A minibinder for a lipocalin-like protein from Winogradskyella

A site that mixes aromatic and aliphatic side chains with charges of both signs poses a double problem. A binder must cover the nonpolar surface closely, and it must also supply partners for the polar groups that it shields from water. The target here, a lipocalin-like domain-containing protein from Winogradskyella, presents such a site across its strands, loops and a helical segment.

The target sequence is: MRTSIYTLLLLLLFTSCKNENVENSKSVNESKPSEQSTETPLEGNWEMIGFYNYKDNKVIDSFRTNEGYRQVKMFNKNKVMWSKLVPTDSIEWFGYGSYTATDSTLTEQMQYGSSVMNQIIAEQKEFNYKLVVTKNTFSQIRTDDEGNAVYSENYRRIN

The starting design is a 64-residue minibinder: MKRKKIKAKEIELFGRKTKDYELIIDGNRVEARIGDYVFRIPFESEDFTEETIERLLRLRMSPG

The predicted pose of the binder on its target:
């Protein structure tokens, strides 16, 4: 089994660097639209209360979390983490990363987590969801390539 | 107690298609074995088809 070498050949030909950005002062306000426009009511701590499966954009079944299953998800201004508690599983599940959100979308850039999550991250770091959010609830909805809902995680605010 | 092994088909788990898993029905639960990992999922429905099992696994195996 081969490993790792593969790719790296860094194309060092990074262009000779930059000319000075004397005129770059115009980007002074660049931080305003990104950070503030993505700040939503997601900040805080949340616990999953339900999980929907969809077919043809209709809920076809749901699962409760009252059978020893817990999933807590925490957001601050720009970071997200979550963990699952399932006593009967032999796996640990948690993740940590960065996020942005609008009133209707949630995008996460996962950075690391438990062993299985790291395997997933090695292949895909960005996770995109439709978002439905109120003061005390939110749902994150995974869609397929055609935009149809596949499943949702439904949360209630703890704090 | 009856243990029944379900013949695995390719399904989508973790955003990728795989057939490297084993499903065993054991009474009122499903055991999913994926590599060295074992998931035990209570099953409250009598509709125990391969499609229903995929939907059950999504809760346990989706990134949060």

Every structure and every effect on binding described here comes from a computer model's assessment of the interface, and none is measured. Each trial is made on, and compared with, the best design so far, called the reference.

Trial 1 makes the changes Phe39Trp, Glu44Trp and Arg60Lys, and is predicted to bind worse. In the reference, binder Phe39 lies against target Asp89 and Ile91, while Arg60 rests on target Tyr69 and Val86 and forms a salt bridge with Asp89. Glu44 has no lasting contact. The variant cannot be placed reliably on the target, so the larger rings and the altered basic side chain all remain suspects.

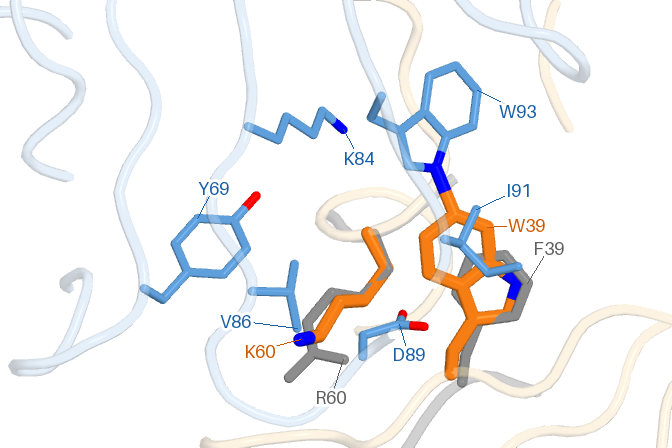
Arg60Lys and Phe39Trp are shown near target Tyr69, Asp89 and Ile91, with old side chains in gray, new ones in orange and target residues in blue. Only one of the repeated predictions is pictured each time, with dashes for its possible hydrogen bonds; only those that persist from model to model count as bonds in the text.

Trial 2 combines Glu12Asp, Asp26Glu and Arg60Gln, a set predicted to be neutral, and the reference stays. The shorter acid at binder position 12 loses its salt bridge to target Arg142, and position 26 makes no steady contact in either form. Gln60 trades the salt bridge with target Asp89 for hydrogen bonds to Asp89 and Tyr69, which suggests that a neutral amide can stand in for arginine here.

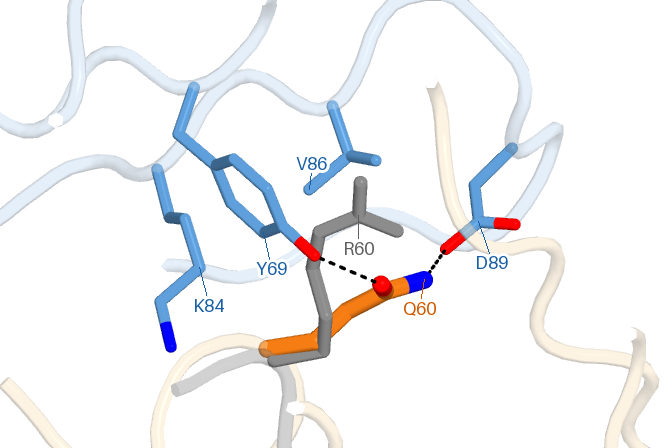
Arg60Gln is shown with target Tyr69, Lys84, Val86 and Asp89.

In trial 3, Arg16Lys comes out level in the prediction and is not kept. Lysine preserves the salt bridge to target Glu123 but gives up arginine's packing against that residue. With the charge still paired, the packing appears to add little.

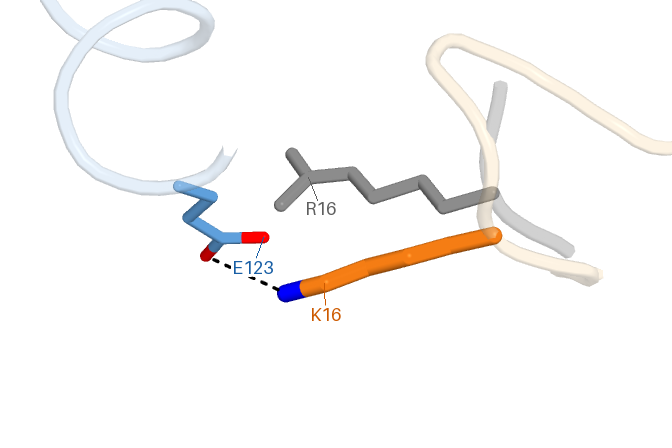
Arg16Lys is shown beside target Glu123.

Trial 4, with Tyr37Leu, Phe39Leu and Pro63Tyr, is predicted to be deleterious. The binder's rings at 37 and 39 both lie on target Ile91 in the reference, and Tyr37 also hydrogen-bonds to target Ser115. Pro63, in the binder's C-terminal tail, sits against target Met117 and Phe127. No dependable arrangement emerges for the variant; lost aromatic surface and a crowded tail are both plausible causes.

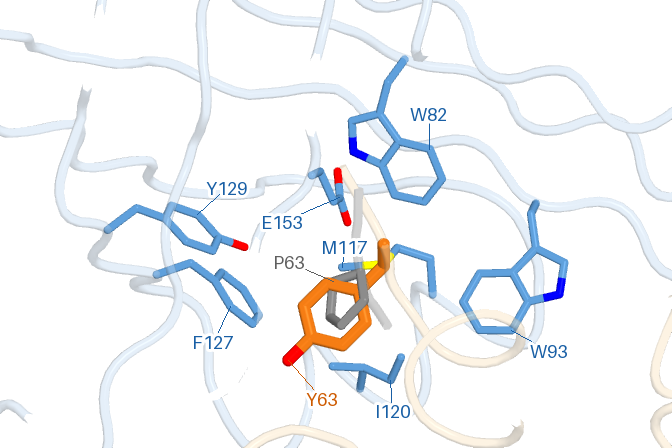
Pro63Tyr is shown among target Trp82, Trp93, Met117 and Phe127.

Trial 5 tests Val38Ile, which leaves predicted binding about the same and is set aside. Binder Val38 hydrogen-bonds through its backbone to target Ser90, whereas Ile38 only grazes target Asp89. The bonds to Ser90 therefore seem dispensable.

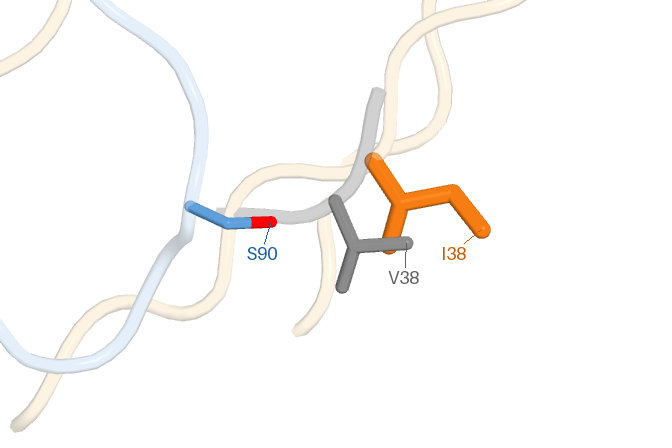
Val38Ile is shown next to target Ser90.

Trial 6 introduces Glu44His, Arg55Glu and Met61Lys, and comes out behind in the prediction. Arg55, on the binder's helix, lies along target Asn53 and Ile60 and pairs with target Asp61. Binder Met61 only brushes the target, and Glu44 has no steady partner. A glutamate at 55 could repel the target's aspartate, but the variant's position is uncertain and the other changes may contribute.

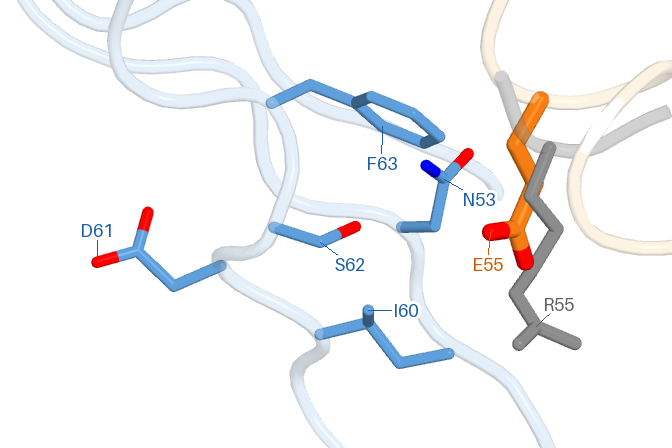
Arg55Glu is shown with target Asn53, Ile60 and Asp61.

With Leu59Val, Met61Tyr and Gly64Tyr, the design in trial 7 is expected to be a far weaker binder. In the reference, binder Leu59 nestles among target Phe51, Phe63 and Tyr69, and the backbone of the terminal Gly64 hydrogen-bonds to target Lys73 and Gln140. Valine has less reach and suits a helix less well, while the tyrosines need more room. Without a trustworthy model of this complex, these explanations remain conjecture.

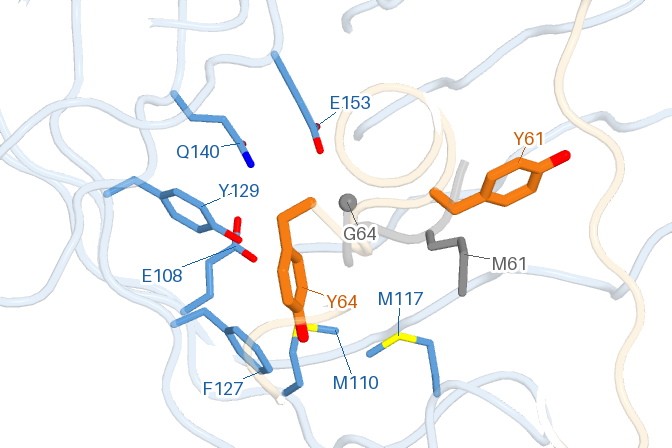
Gly64Tyr and Met61Tyr are shown with target residues including Phe127, Tyr129 and Gln140.

Trial 8 makes the single change Arg55Gln, which is predicted to be neutral and is not adopted. Gln55 still touches target Asn53, but the salt bridge to Asp61 and the contact with Ile60 disappear. A positive charge thus appears optional at this binder position.

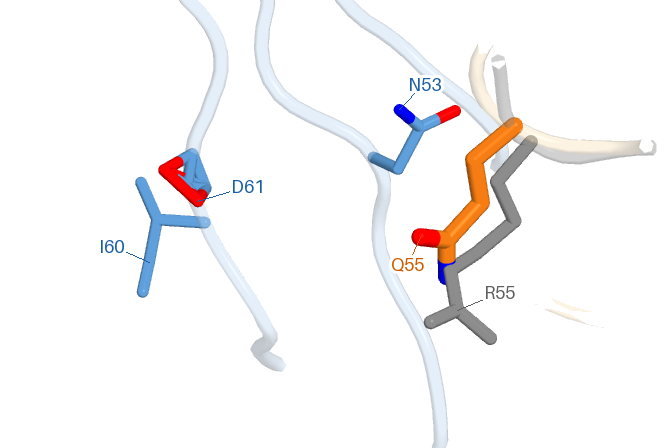
Arg55Gln is shown near target Asn53, Ile60 and Asp61.

Trial 9 brings together Phe39Tyr, Arg58Lys and Pro63Phe, and is predicted to bind worse. Binder Arg58 ordinarily spreads over target Phe51, Val150 and Tyr151 and hydrogen-bonds to Asn53, a role that lysine, lacking the flat guanidinium group, may fill poorly. As in trial 4, an aromatic residue replaces Pro63 and the binder finds no clear placement, though neither trial isolates that change.

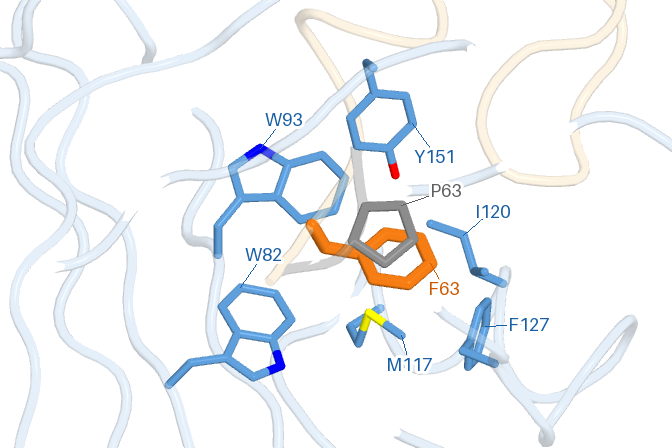
Pro63Phe is shown among target Trp82, Trp93, Met117 and Phe127.

In trial 10, Met61Thr is predicted to be beneficial, and the variant becomes the reference. Methionine at this helix position only skims target Lys84 and Trp93, and threonine likewise skims Trp93. Nearby, binder Pro63 gains packing against target Trp93 and Ile120, and Arg60 against Asp89, while some backbone hydrogen bonds from the helix are lost. The benefit may be indirect, with the smaller residue letting the tail settle differently.

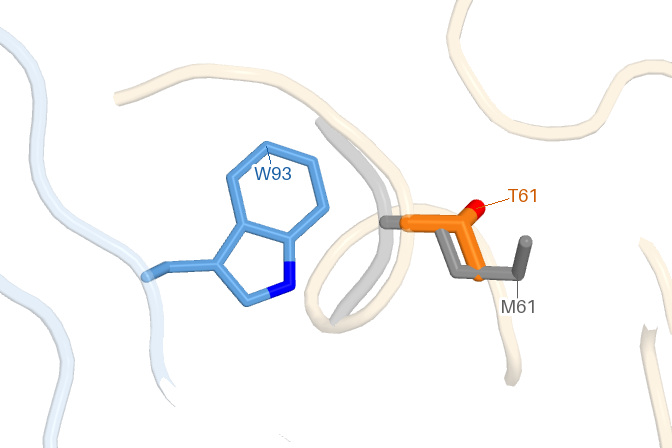
Met61Thr is shown beside target Trp93.

Trial 11 applies Glu12Asp, Arg60Glu and Thr61Ile, and falls behind the new reference in the prediction. Binder Arg60 pairs with target Asp89, so a glutamate there would bring like charges together. Isoleucine also removes the hydroxyl at 61, and the shorter acid at 12 could disturb the bridge to target Arg142. Repulsion is a reasonable guess, but the modelled complex is too uncertain to confirm it.

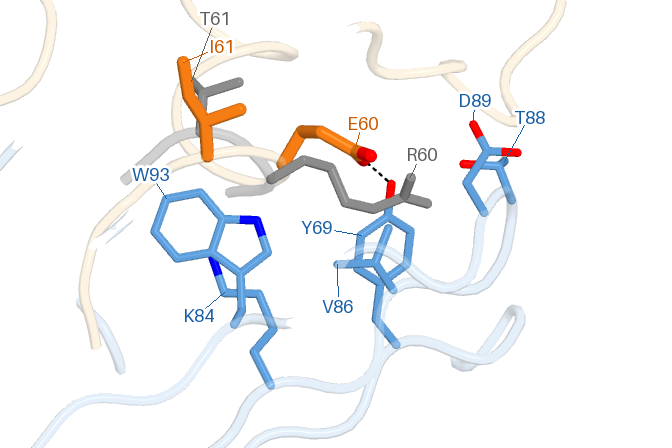
Arg60Glu and Thr61Ile are shown with target Tyr69, Lys84, Asp89 and Trp93.

Trial 12 carries Arg40Ser, Arg55Leu and Gly64Phe, and is predicted to be strongly deleterious. In the reference, binder Arg40 holds target Thr88 and Asp89 through its backbone, and Arg55 makes a salt bridge that seemed expendable in trial 8. Suspicion falls on the ring at 64, which could pry the chain end away from target Lys73 and Gln140. The variant has no reliable bound structure, however, and all three changes may matter.

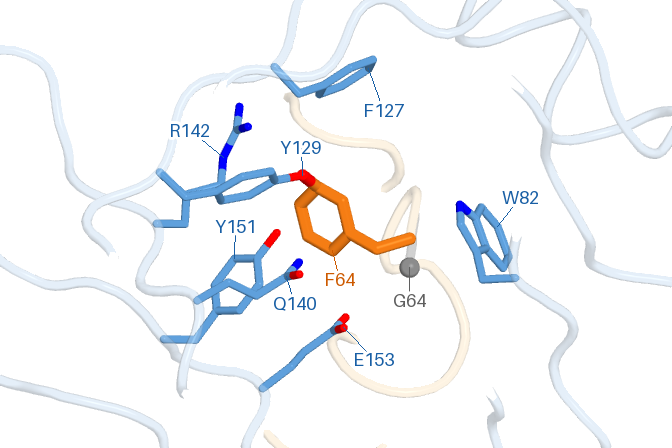
Gly64Phe is shown among target Trp82, Phe127, Tyr129 and Gln140.

Trial 13 combines Glu12Asp, Pro42Lys and Arg60Gln; it comes out ahead in the prediction, and all three are carried forward. This time binder Asp12 keeps the salt bridge to target Arg142 and also lies against Arg142 and Val150. Gln60 gives up the ion pair with target Asp89 and hydrogen-bonds to Tyr69, while Lys42 just reaches target Thr88. Binder Tyr37 gains contact with target Gln119, and Phe39 with Trp93. Since Glu12Asp and Arg60Gln also appear in the neutral trial 2, the difference may lie with Lys42, the Thr61 background or the absence of Asp26Glu.

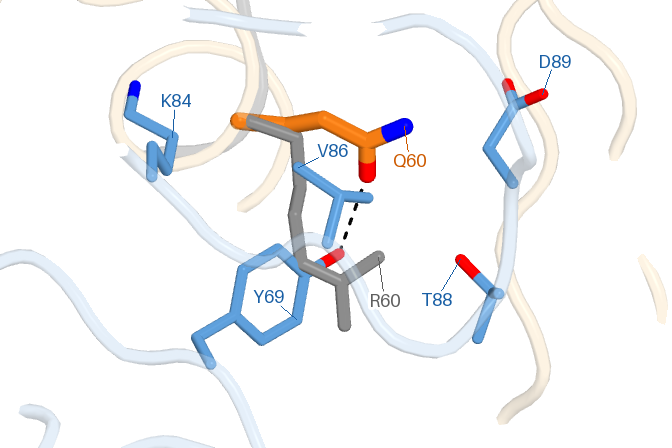
Arg60Gln is shown near target Tyr69, Lys84, Val86, Thr88 and Asp89.

Trial 14 tests Phe14Leu, which is predicted to bind better and joins the reference. Leucine in this binder loop covers target Trp93 and Ile120, just as phenylalanine does, and the backbone of binder Gln60 gains a hydrogen bond to Trp93. A smaller nonpolar side chain may fit more comfortably, although the contacts explain the gain only in part.

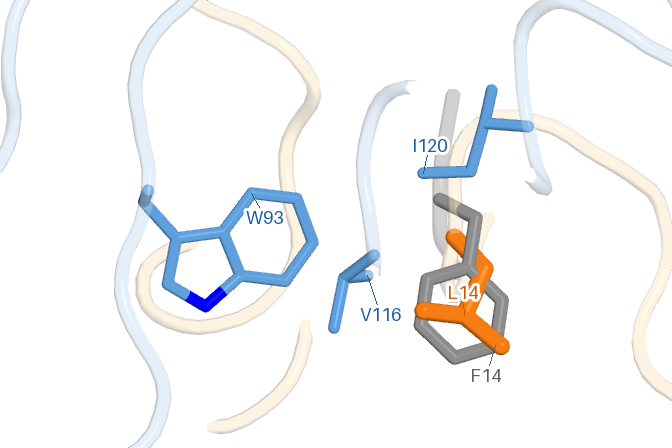
Phe14Leu is shown with target Trp93, Val116 and Ile120.

In trial 15, Leu13Ala, Glu22Ile and Tyr37Trp together make no clear difference to the prediction, and the reference stands. Trp37 retains the tyrosine's contacts with target Ile91, Val116 and Gln119 and extends onto Ser115. Binder positions 13 and 22 have no steady target contact. Elsewhere, binder Asp12 loses touch with target Tyr151 and Gln60 loses its backbone bond to Trp93, so gains and losses may cancel.

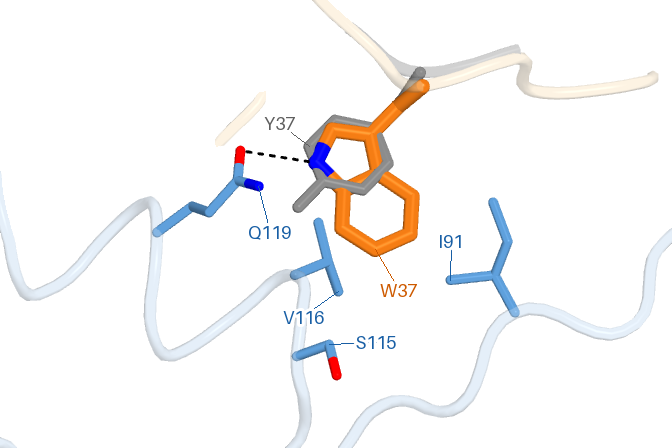
Tyr37Trp is shown with target Ile91, Ser115, Val116 and Gln119.

Trial 16 makes the changes Glu10Asn, Thr18Val and Tyr37Trp, and is expected to give a stronger binder, which becomes the reference. Trp37 again adds target Ser115 while hydrogen-bonding to Gln119, and binder Lys42 now rests on target Thr88. Positions 10 and 18 lie in binder strands without lasting target contact. Because the same tryptophan features in a neutral trial, it cannot take sole credit; its companions may act through the binder's own sheet.

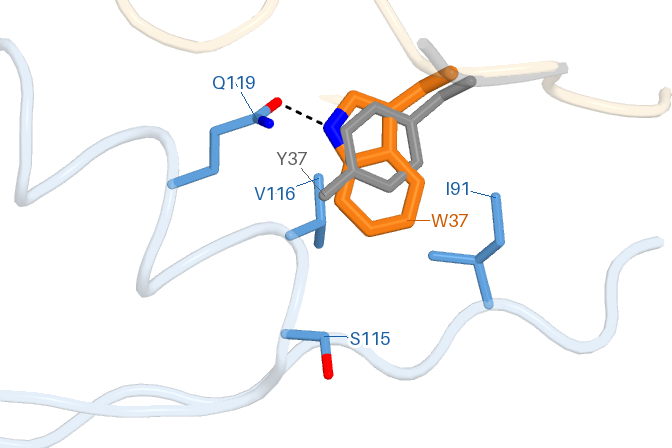
Tyr37Trp is shown beside target Ile91, Ser115, Val116 and Gln119.

Trial 17, with Lys17Arg, Asp36Asn and Arg55Asn, is predicted to be neutral and is not retained. Binder position 17 loses a glancing contact with target Asp144, and position 36 its hydrogen bond to Gln119. Asn55 stays against target Asn53 without bridging to Asp61, again suggesting that this ion pair contributes little.

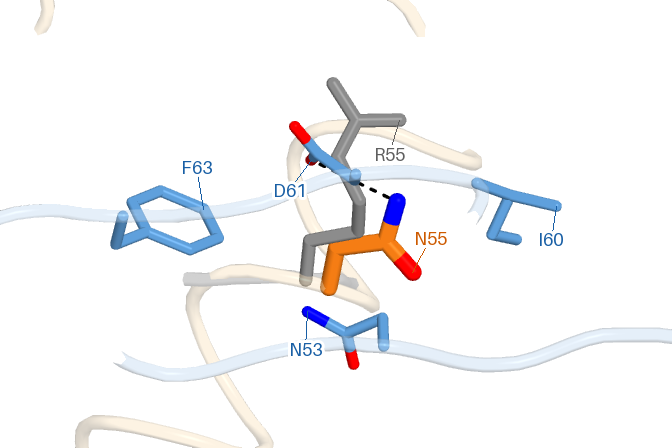
Arg55Asn is shown with target Asn53, Ile60, Asp61 and Phe63.

Trial 18 introduces Phe39Tyr, Gln60Ala and Pro63Glu, and comes out far behind in the prediction. Ala60 forfeits glutamine's hydrogen bonds to target Tyr69 and Asp89 and its packing against Tyr69 and Val86. Tyr39 keeps target Ile91 but exchanges Trp93 for Asp89. Glu63 finds hydrogen bonds to target Trp82 and Tyr129, yet its charge sits among Met110, Met117 and Phe127, close to the like-charged Glu108. Burying an acid beside another acid is probably costly, though that cost cannot be separated from the other changes.

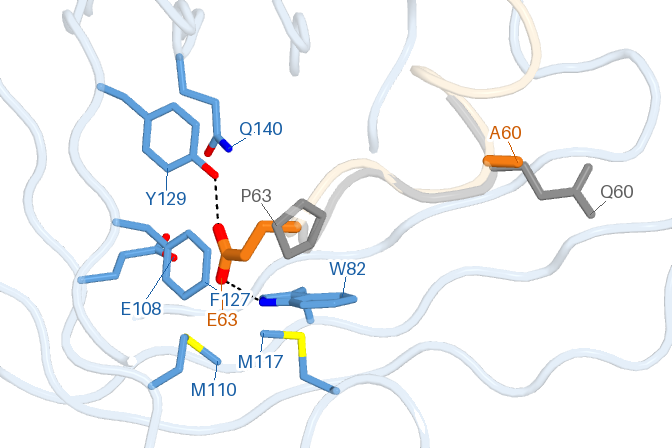
Pro63Glu and Gln60Ala are shown with target residues including Trp82, Glu108, Met117 and Tyr129.

In trial 19, Arg33Tyr comes out even with the reference in the prediction and is not kept. Neither side chain at this binder strand position makes steady contact with the target, which fits the lack of effect.

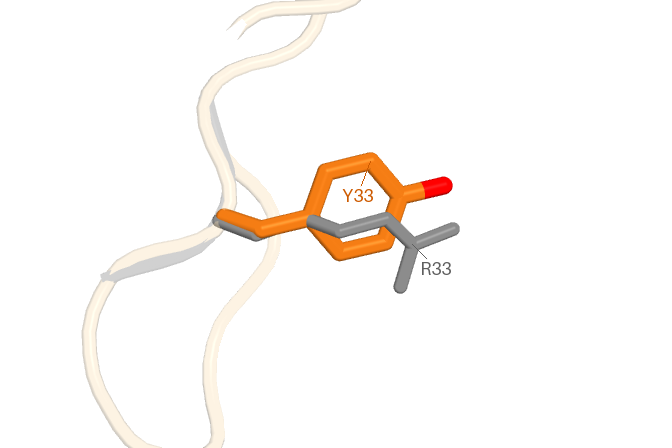
Arg33Tyr is shown with no target residue near enough to be drawn.

The best design overall is that of trial 16, which is predicted to bind far better than the start and has a confidently modelled interface. It carries Glu10Asn, Glu12Asp, Phe14Leu, Thr18Val, Tyr37Trp, Pro42Lys, Arg60Gln and Met61Thr.

Its sequence is: MKRKKIKAKNIDLLGRKVKDYELIIDGNRVEARIGDWVFRIKFESEDFTEETIERLLRLQTSPG

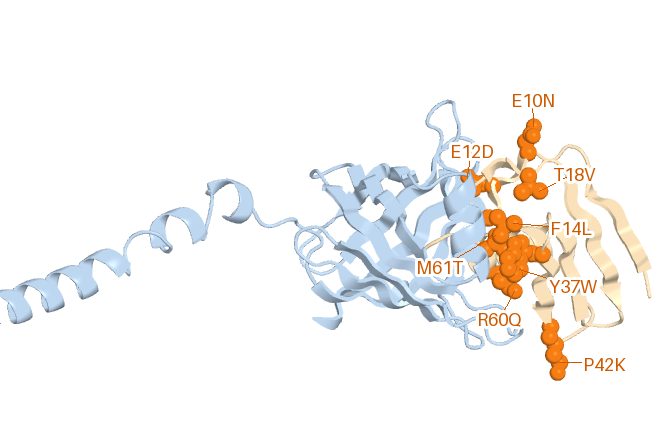
The whole final complex is shown with the target in pale blue, the binder in pale orange and the side chains that differ from the start as orange spheres.

For this target, the predictions favor a binder whose helix and tail fit closely against the site. Binder Arg58 and Leu59 cover the aromatic patch around target Phe51. Position 60 is well served by glutamine or arginine, which can both pack and make polar contacts near target Tyr69 and Asp89, and position 61 does better with threonine than with methionine. The favored tail is compact: Ser62 hydrogen-bonds to target Lys84 and Glu153, Pro63 meets Met117 and Phe127, and Gly64 offers its backbone to Lys73 and Gln140.

On the binder's strands and loops, the predictions favor aromatic residues at 37 and 39 over target Ile91, and leucine at 14 against Trp93 and Ile120. An acid at 12 faces target Arg142, and the backbone at 40 engages Thr88 and Asp89. Position 55 tolerates neutral amides. The changes to avoid, with the caution that each is tested only in combination, are bulky residues at 63 or 64, acids at 55, 60 or 63 near the target's own carboxylates, and the trimming of Leu59 to valine or Gln60 to alanine.